# Reshaping a minibinder's interface with profilin

The target was profilin from Autobranchia: MEVSRLENSSLREEYVLKLWDSYILDNLVEADPCQIGIYDVRTKRRITSSDGFWVSPKELEVVIEGVTYPDLVQRNGLVINGKTYDVRLADGKNGIFARKEFHGCTVCKTFTLLIIAVTDERYEAKVCNEQVMKLGDFLRRAGL

The starting minibinder, of 63 residues, was: MSRAEKKARAREILEQIRALVREYRATGDPELKREIGRKFDELDEVLPGNFAVRNYRSYVMGL

The two are predicted to dock like this:
Amino acid sequence: MEVSRLENSSLREEYVLKLWDSYILDNLVEADPCQIGIYDVRTKRRITSSDGFWVSPKELEVVIEGVTYPDLVQRNGLVINGKTYDVRLADGKNGIFARKEFHGCTVCKTFTLLIIAVTDERYEAKVCNEQVMKLGDFLRRAGL
Amino acid sequence: MSRAEKKARAREILEQIRALVREYRATGDPELKREIGRKFDELDEVLPGNFAVRNYRSYVMGL
Repeated sequence: MEVSRLENSSLREEYVLKLWDSYILDNLVEADPCQIGIYDVRTKRRITSSDGFWVSPKELEVVIEGVTYPDLVQRNGLVINGKTYDVRLADGKNGIFARKEFHGCTVCKTFTLLIIAVTDERYEAKVCNEQVMKLGDFLRRAGL
Repeated sequence: MSRAEKKARAREILEQIRALVREYRATGDPELKREIGRKFDELDEVLPGNFAVRNYRSYVMGL
């Protein structure tokens, strides 16, 4: 089900905000272990990021193309914040899951946002990936 | 704070954020944008380090 047909920006905005509230309240998680960055997928503008988490414009360009064309990152790896991750799953559309030893990296692309999350060895990378991709599915259903 | 208490407090704050967004959209008052930021600070205290909250904060503050 797609929500992209909501033409009134005020009604669409209120609907999206209510969906966020519902998502947060239904998925109460204690502190997430991720460093995270959120970018405008079209302009590559940084919307927000964790302190010390930097993804360069070059890295963003490769990541965004790699979501659609995984061959670009499968052989040489996915480079995020100067670290190279081995691609484990890539659906060619919505995201990439990659690993470096006990560290994990999730890339999630929506219609408007690119979300990148990395975990260290203290936390389960697959759980972080599931949470980030679930958020991405939620945002896409809301037209984001 | 218990899980139920966290949920109730988070719901209250989230409702307040939506109300402030409506008012900000109606008036353009920059003080309302700052107030929204303070409400997100309160929400971060209830759900510290929650990346869904961080994503939501980014989305709202970028409006």

All structures and effects described here are computed predictions, and none has been checked by experiment.

## The two ends of helix 1

The first design, Arg25Glu at the far end of the binder's helix 1, gave a predicted loss of affinity. Arg25 had formed a salt bridge with profilin's Glu13. The variant could not be placed reliably, but setting one carboxylate against another probably turned attraction into repulsion. The starting binder remained the parent sequence.

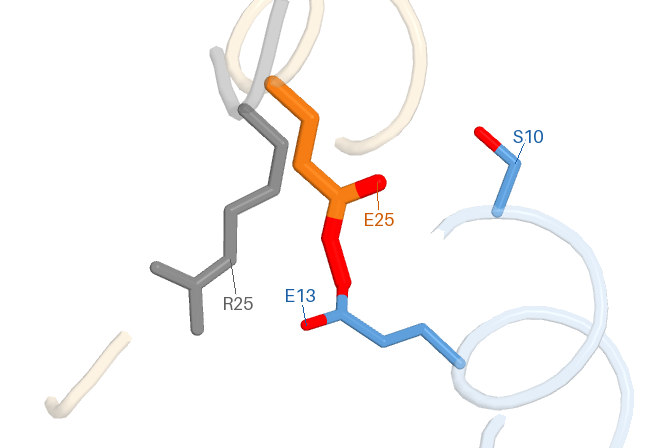
Arg25Glu near profilin's Ser10 and Glu13, with the old side chain in gray, the new one in orange and target residues in blue. Dashes in these pictures mark polar contacts in a single prediction; a bond that most other predictions lack is treated as absent in the text.

Lys7Arg, early in the same helix, left predicted affinity essentially unchanged and was not kept. Like lysine, arginine lay against the target's Leu25 and Leu28, and it added a hydrogen bond to the Leu25 backbone and a salt bridge with Asp26. These may have repaid little more than the cost of displacing water.

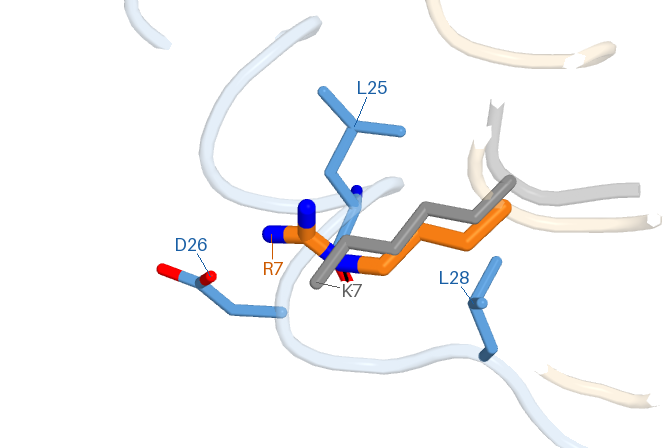
Lys7Arg beside profilin's Leu25, Asp26 and Leu28.

## Helix 3 and the tail

Tyr56Phe, in the binder's helix 3, was expected to reduce affinity sharply and was discarded. The tyrosine ring had rested against profilin's Leu17, Trp20 and Ile24, with a hydrogen bond to Asp21. Since phenylalanine lacks only the hydroxyl, a polar tip seemed useful here, although no dependable model of the variant emerged to show why.

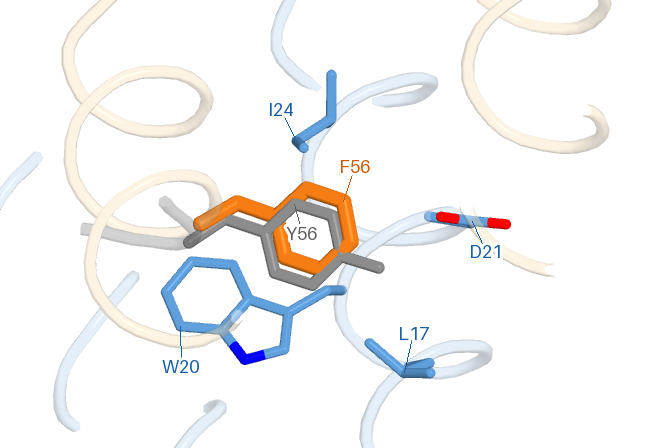
Tyr56Phe among the target's Leu17, Trp20, Asp21 and Ile24.

With Phe51Arg, at the start of helix 3, predicted affinity held about level and the parent sequence stood. Phenylalanine had contacted profilin's Asp32, Ile36, Gln131, Val132 and Leu135, its backbone hydrogen-bonding to Asp32, whereas arginine only grazed Asp32. Other contacts came and went, with binder Tyr59 newly reaching the target's Ile47 and Thr48. Either these shifts compensated, or the phenyl ring had contributed less than its contacts suggested.

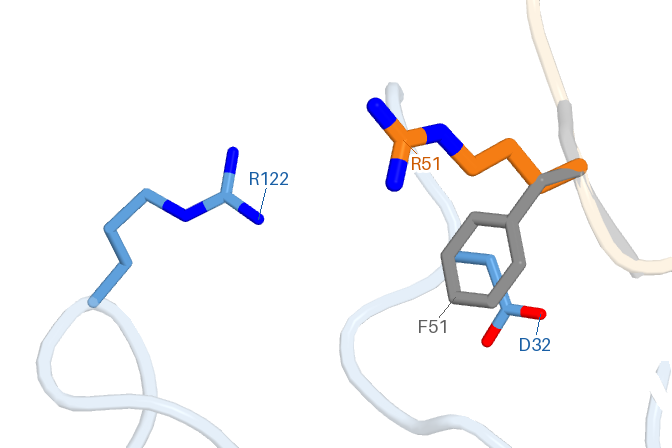
Phe51Arg with profilin's Asp32 and Arg122, the old binder superimposed on the new pose.

Trimming the binder's last residue, Leu63Ala, brought a predicted loss and was not retained. Leucine had only brushed profilin's Glu13, and the variant's position was uncertain, so the contacts did not explain the result.

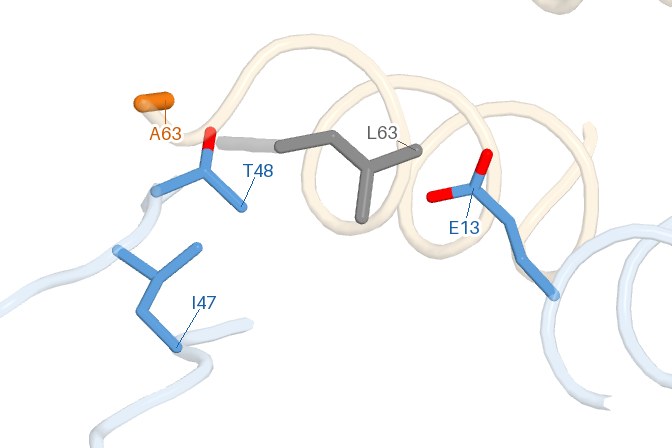
Leu63Ala laid onto the earlier design's pose, near profilin's Glu13, Ile47 and Thr48.

## The middle of helix 1 and the entry to helix 3

The next design paired Arg18Tyr in helix 1 with Leu47Val in the loop before helix 3; it was expected to reduce affinity and was dropped. Arg18 had formed salt bridges with profilin's Glu14 and Asp21 while lying along Leu17 and Lys18, and binder Leu47 had touched the target's Leu28. Lost charge or valine's shorter reach could have been responsible, but the replacements came together and gave no trustworthy complex.

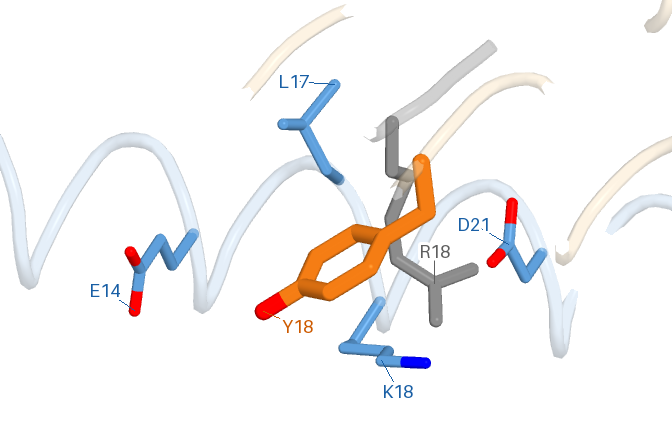
Arg18Tyr with the target's Glu14, Leu17, Lys18 and Asp21.

Phe51Pro produced a large predicted loss, leaving the parent sequence in place. No reliable binding mode was found. Arginine had given up the hydrophobic contacts here without penalty, so the likelier problem was the backbone: proline restricts its geometry and has no amide hydrogen to offer profilin's Asp32.

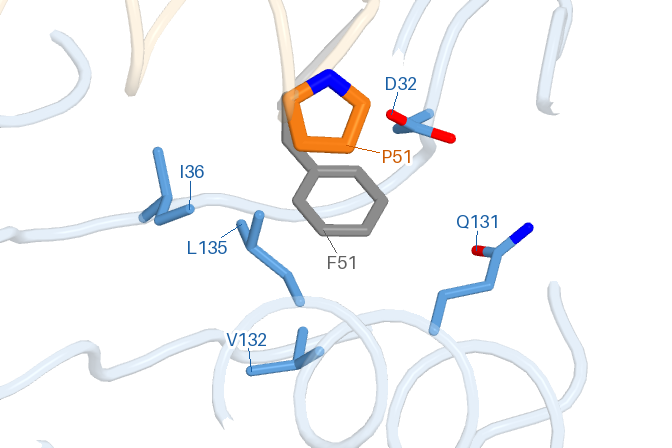
Phe51Pro laid onto the earlier design's pose, with profilin's Asp32, Ile36, Gln131, Val132 and Leu135.

Arg18Lys was expected to reduce affinity and was set aside. The charge was preserved, which suggested that arginine's longer reach and broad guanidinium group mattered for spanning profilin's Glu14 and Asp21. Lysine's own contacts could not be assigned with confidence.

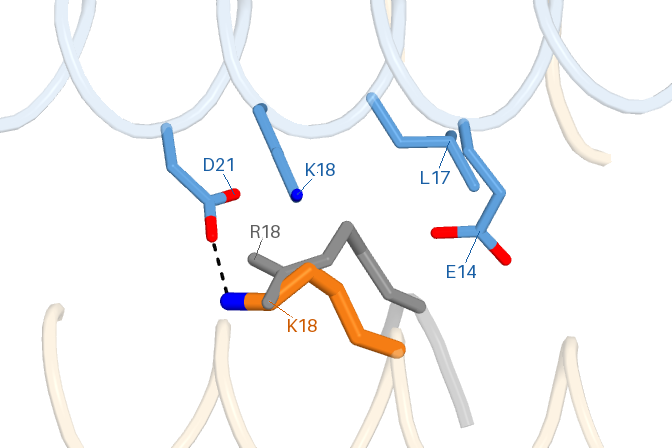
Arg18Lys beside profilin's Glu14, Leu17, Lys18 and Asp21.

Ala52Pro, in the first turn of helix 3, caused a steep predicted loss and was not kept. Alanine had sat against the target's Tyr23. Proline may have distorted this turn or crowded its neighbours, though the modelled complex was too uncertain to tell.

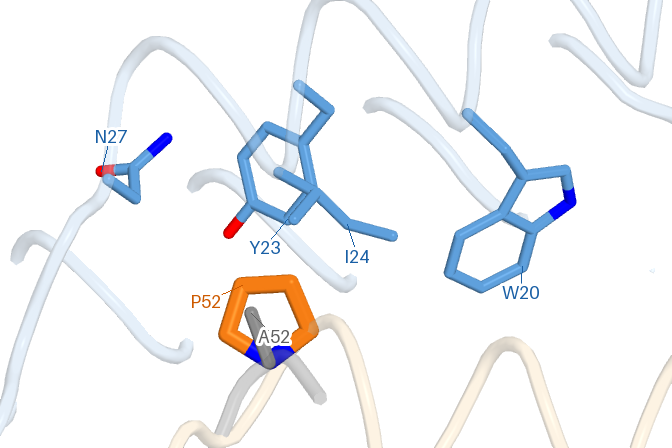
Ala52Pro near the target's Trp20, Tyr23, Ile24 and Asn27.

## The hydrophobic face of helix 3

Asn55Val, midway along helix 3, was expected to enhance affinity greatly and entered the parent sequence. Asparagine had held its polar amide against profilin's Trp20, Ile38 and Leu135. Valine contacted just Trp20, while binder Phe51 picked up the target's Cys34. The benefit therefore probably came from better-matched chemistry, since burying an amide without hydrogen-bond partners is costly and burying valine is favorable.

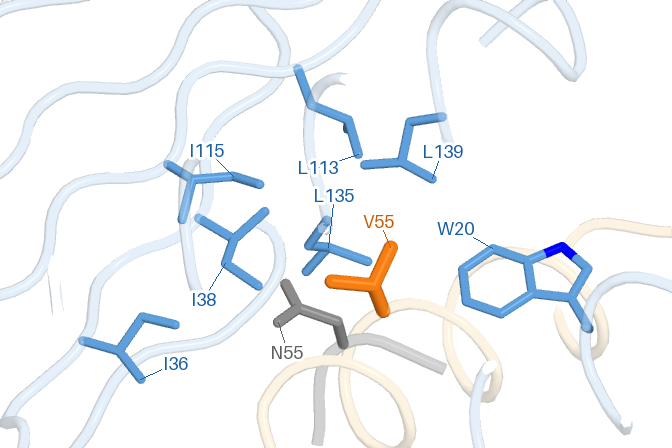
Asn55Val among profilin residues including Trp20, Ile36, Ile38 and Leu135.

On that background, Phe51Met gave a predicted gain and was carried forward with Val55. In the parent sequence, phenylalanine had contacted profilin's Asp32, Cys34, Ile36, Cys128 and Val132. Methionine kept Asp32, Ile36 and Val132 and reached Leu135, although the backbone hydrogen bond to Asp32 was absent from this model. A flexible hydrophobic chain may have fitted the patch more comfortably than a rigid ring.

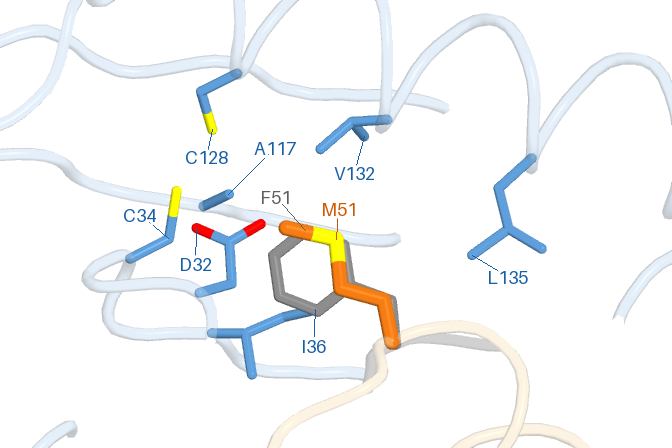
Phe51Met with target residues including Asp32, Ile36, Val132 and Leu135.

## Across the helices and the connecting loop

Combining Arg25Leu in helix 1 with Tyr59Phe in helix 3 led to a predicted loss, and neither was adopted. Leu25 still touched profilin's Glu13 but could not form the salt bridge. Tyr59 had covered the target's Val16, Leu17, Trp20 and Leu144, of which phenylalanine retained only Val16. Binder Pro48 and Asn50 also lost hydrogen bonds to profilin's backbone. This design alone could not separate the two replacements.

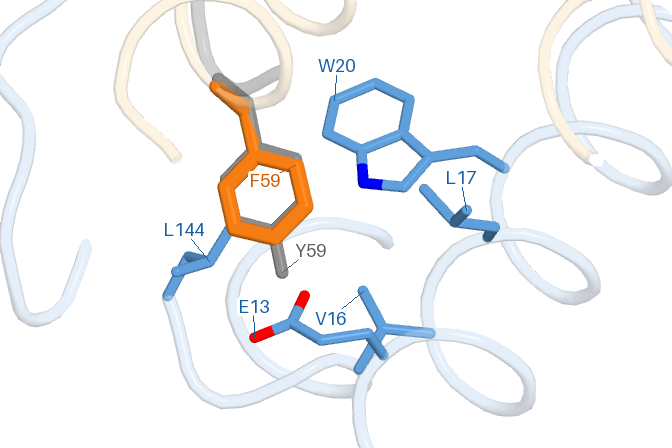
Tyr59Phe with profilin's Glu13, Val16, Leu17, Trp20 and Leu144.

Ala52Asn made no appreciable difference to predicted affinity, so the parent sequence stayed. Asparagine lay against profilin's Tyr23 as alanine had, and binder Val55 gained contact with the target's Leu135. Perhaps offsetting this, the binder lost a salt bridge from Lys6 to profilin's Glu30, along with hydrogen bonds from its Pro48 and Asn50 to the target's backbone at Ala31 and Asn27.

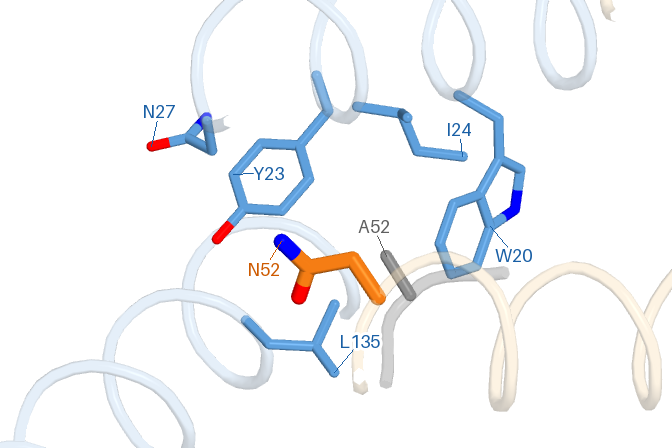
Ala52Asn near profilin's Trp20, Tyr23, Ile24, Asn27 and Leu135.

Leu14Phe in helix 1, together with Gly49Asn in the loop, was expected to reduce affinity markedly and was rejected. Phenylalanine met the same target residues as leucine, Asp21, Ile24 and Leu25. Asn49 made a backbone hydrogen bond with profilin's Asp32, which glycine had only skimmed. Binder Tyr56 regained its bond to the target's Asp21, while binder Arg18 stopped packing there and Pro48 lost its backbone bond. These exchanges did not account for so large an effect; crowding by the ring and strain in the loop were both possible.

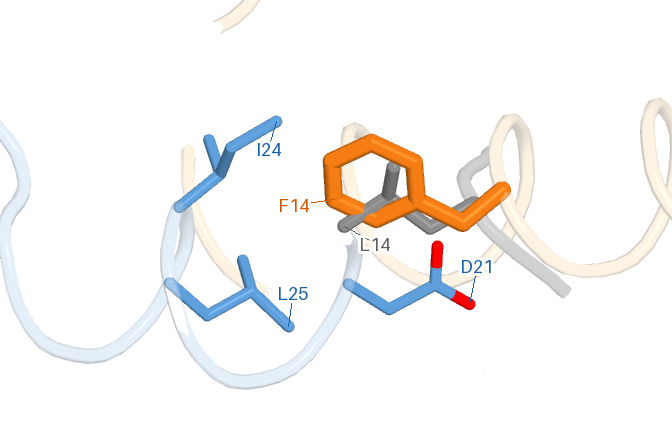
Leu14Phe against the target's Asp21, Ile24 and Leu25.

A design joining Arg25Leu with Arg54Leu in helix 3 was predicted to bind about as well as the parent sequence, and was not taken forward. Leu25 again traded the salt bridge with profilin's Glu13 for simple contact. Arg54 had leaned on the target's Ile36 and bonded to the Ser49 backbone, whereas Leu54 scarcely reached Ile36 and Ile38. Binder Tyr59 left profilin's Leu17 and Trp20 and hydrogen-bonded to Glu13. The result cast suspicion on Tyr59Phe in the earlier pair, though compensation here could not be excluded.

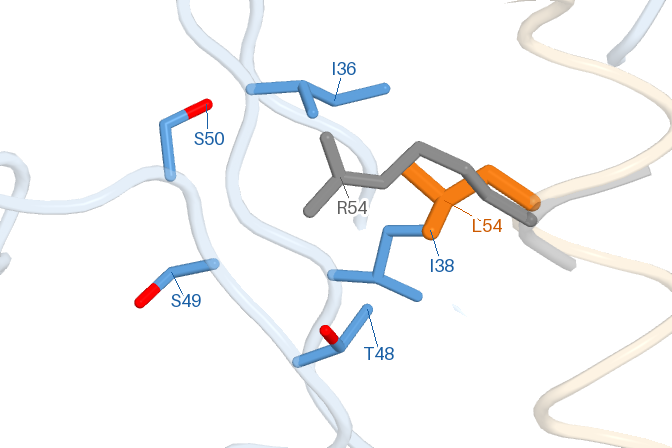
Arg54Leu beside profilin's Ile36, Ile38, Thr48, Ser49 and Ser50.

Asn50Ser in the loop, combined with Ala52Asn, gave a predicted gain, and both were kept. Asn50 had hydrogen-bonded to profilin's backbone at Asn27 and Val29; serine made only glancing contact with Val29 and Asp32. Asn52 now took over the bond to the target's Asn27 while staying against Tyr23. Binder Val55 again reached profilin's Leu135, and the binder's Pro48 lost its backbone bond. Because Ala52Asn alone had been neutral, the gain depended on Asn50Ser, either by itself or perhaps by making way for Asn52.

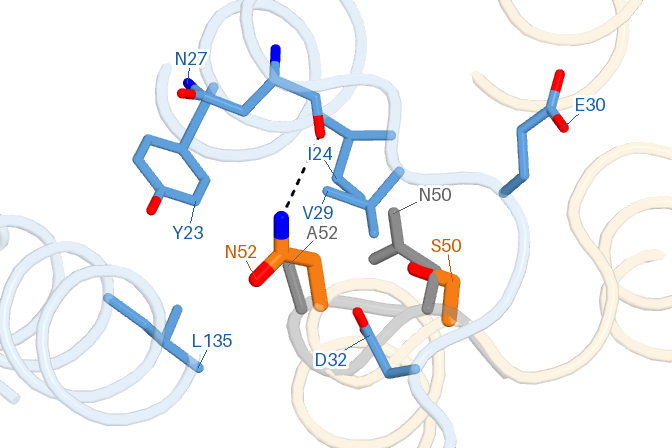
Ala52Asn and Asn50Ser with target residues including Tyr23, Asn27, Val29 and Asp32.

## The whole interface

The best design carried Asn50Ser, Phe51Met, Ala52Asn and Asn55Val, a large predicted gain over the start. Its sequence was: MSRAEKKARAREILEQIRALVREYRATGDPELKREIGRKFDELDEVLPGSMNVRVYRSYVMGL

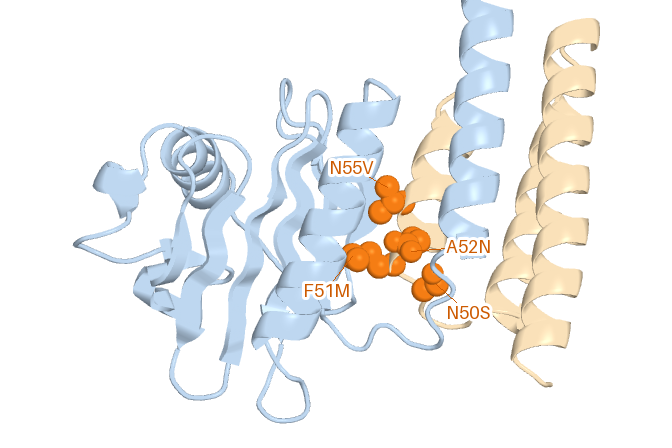
The final complex, with profilin in pale blue, the binder in pale orange and side chains that differ from the start as orange spheres.

The predictions favored a largely hydrophobic face on helix 3: valine at binder position 55 against profilin's Trp20, Ile38 and Leu135, methionine at 51 against its Ile36 and Val132, and tyrosine at 56 and, less certainly, 59 over its Leu17 and Trp20. At the entry to that helix they favored serine at 50 paired with an asparagine at 52 that could reach the target's backbone.

Along helix 1, the preferred design kept Leu14 on profilin's Ile24 and Leu25 and presented arginines to its acidic Glu13, Glu14 and Asp21, with binder Arg18 preferred even over lysine. The predictions argued against an acid at binder position 25, proline at 51 or 52, removal of the Tyr56 hydroxyl, trimming of Leu63, and Phe14 combined with Asn49. Matching each side chain to its surroundings appeared to count for more than adding contacts.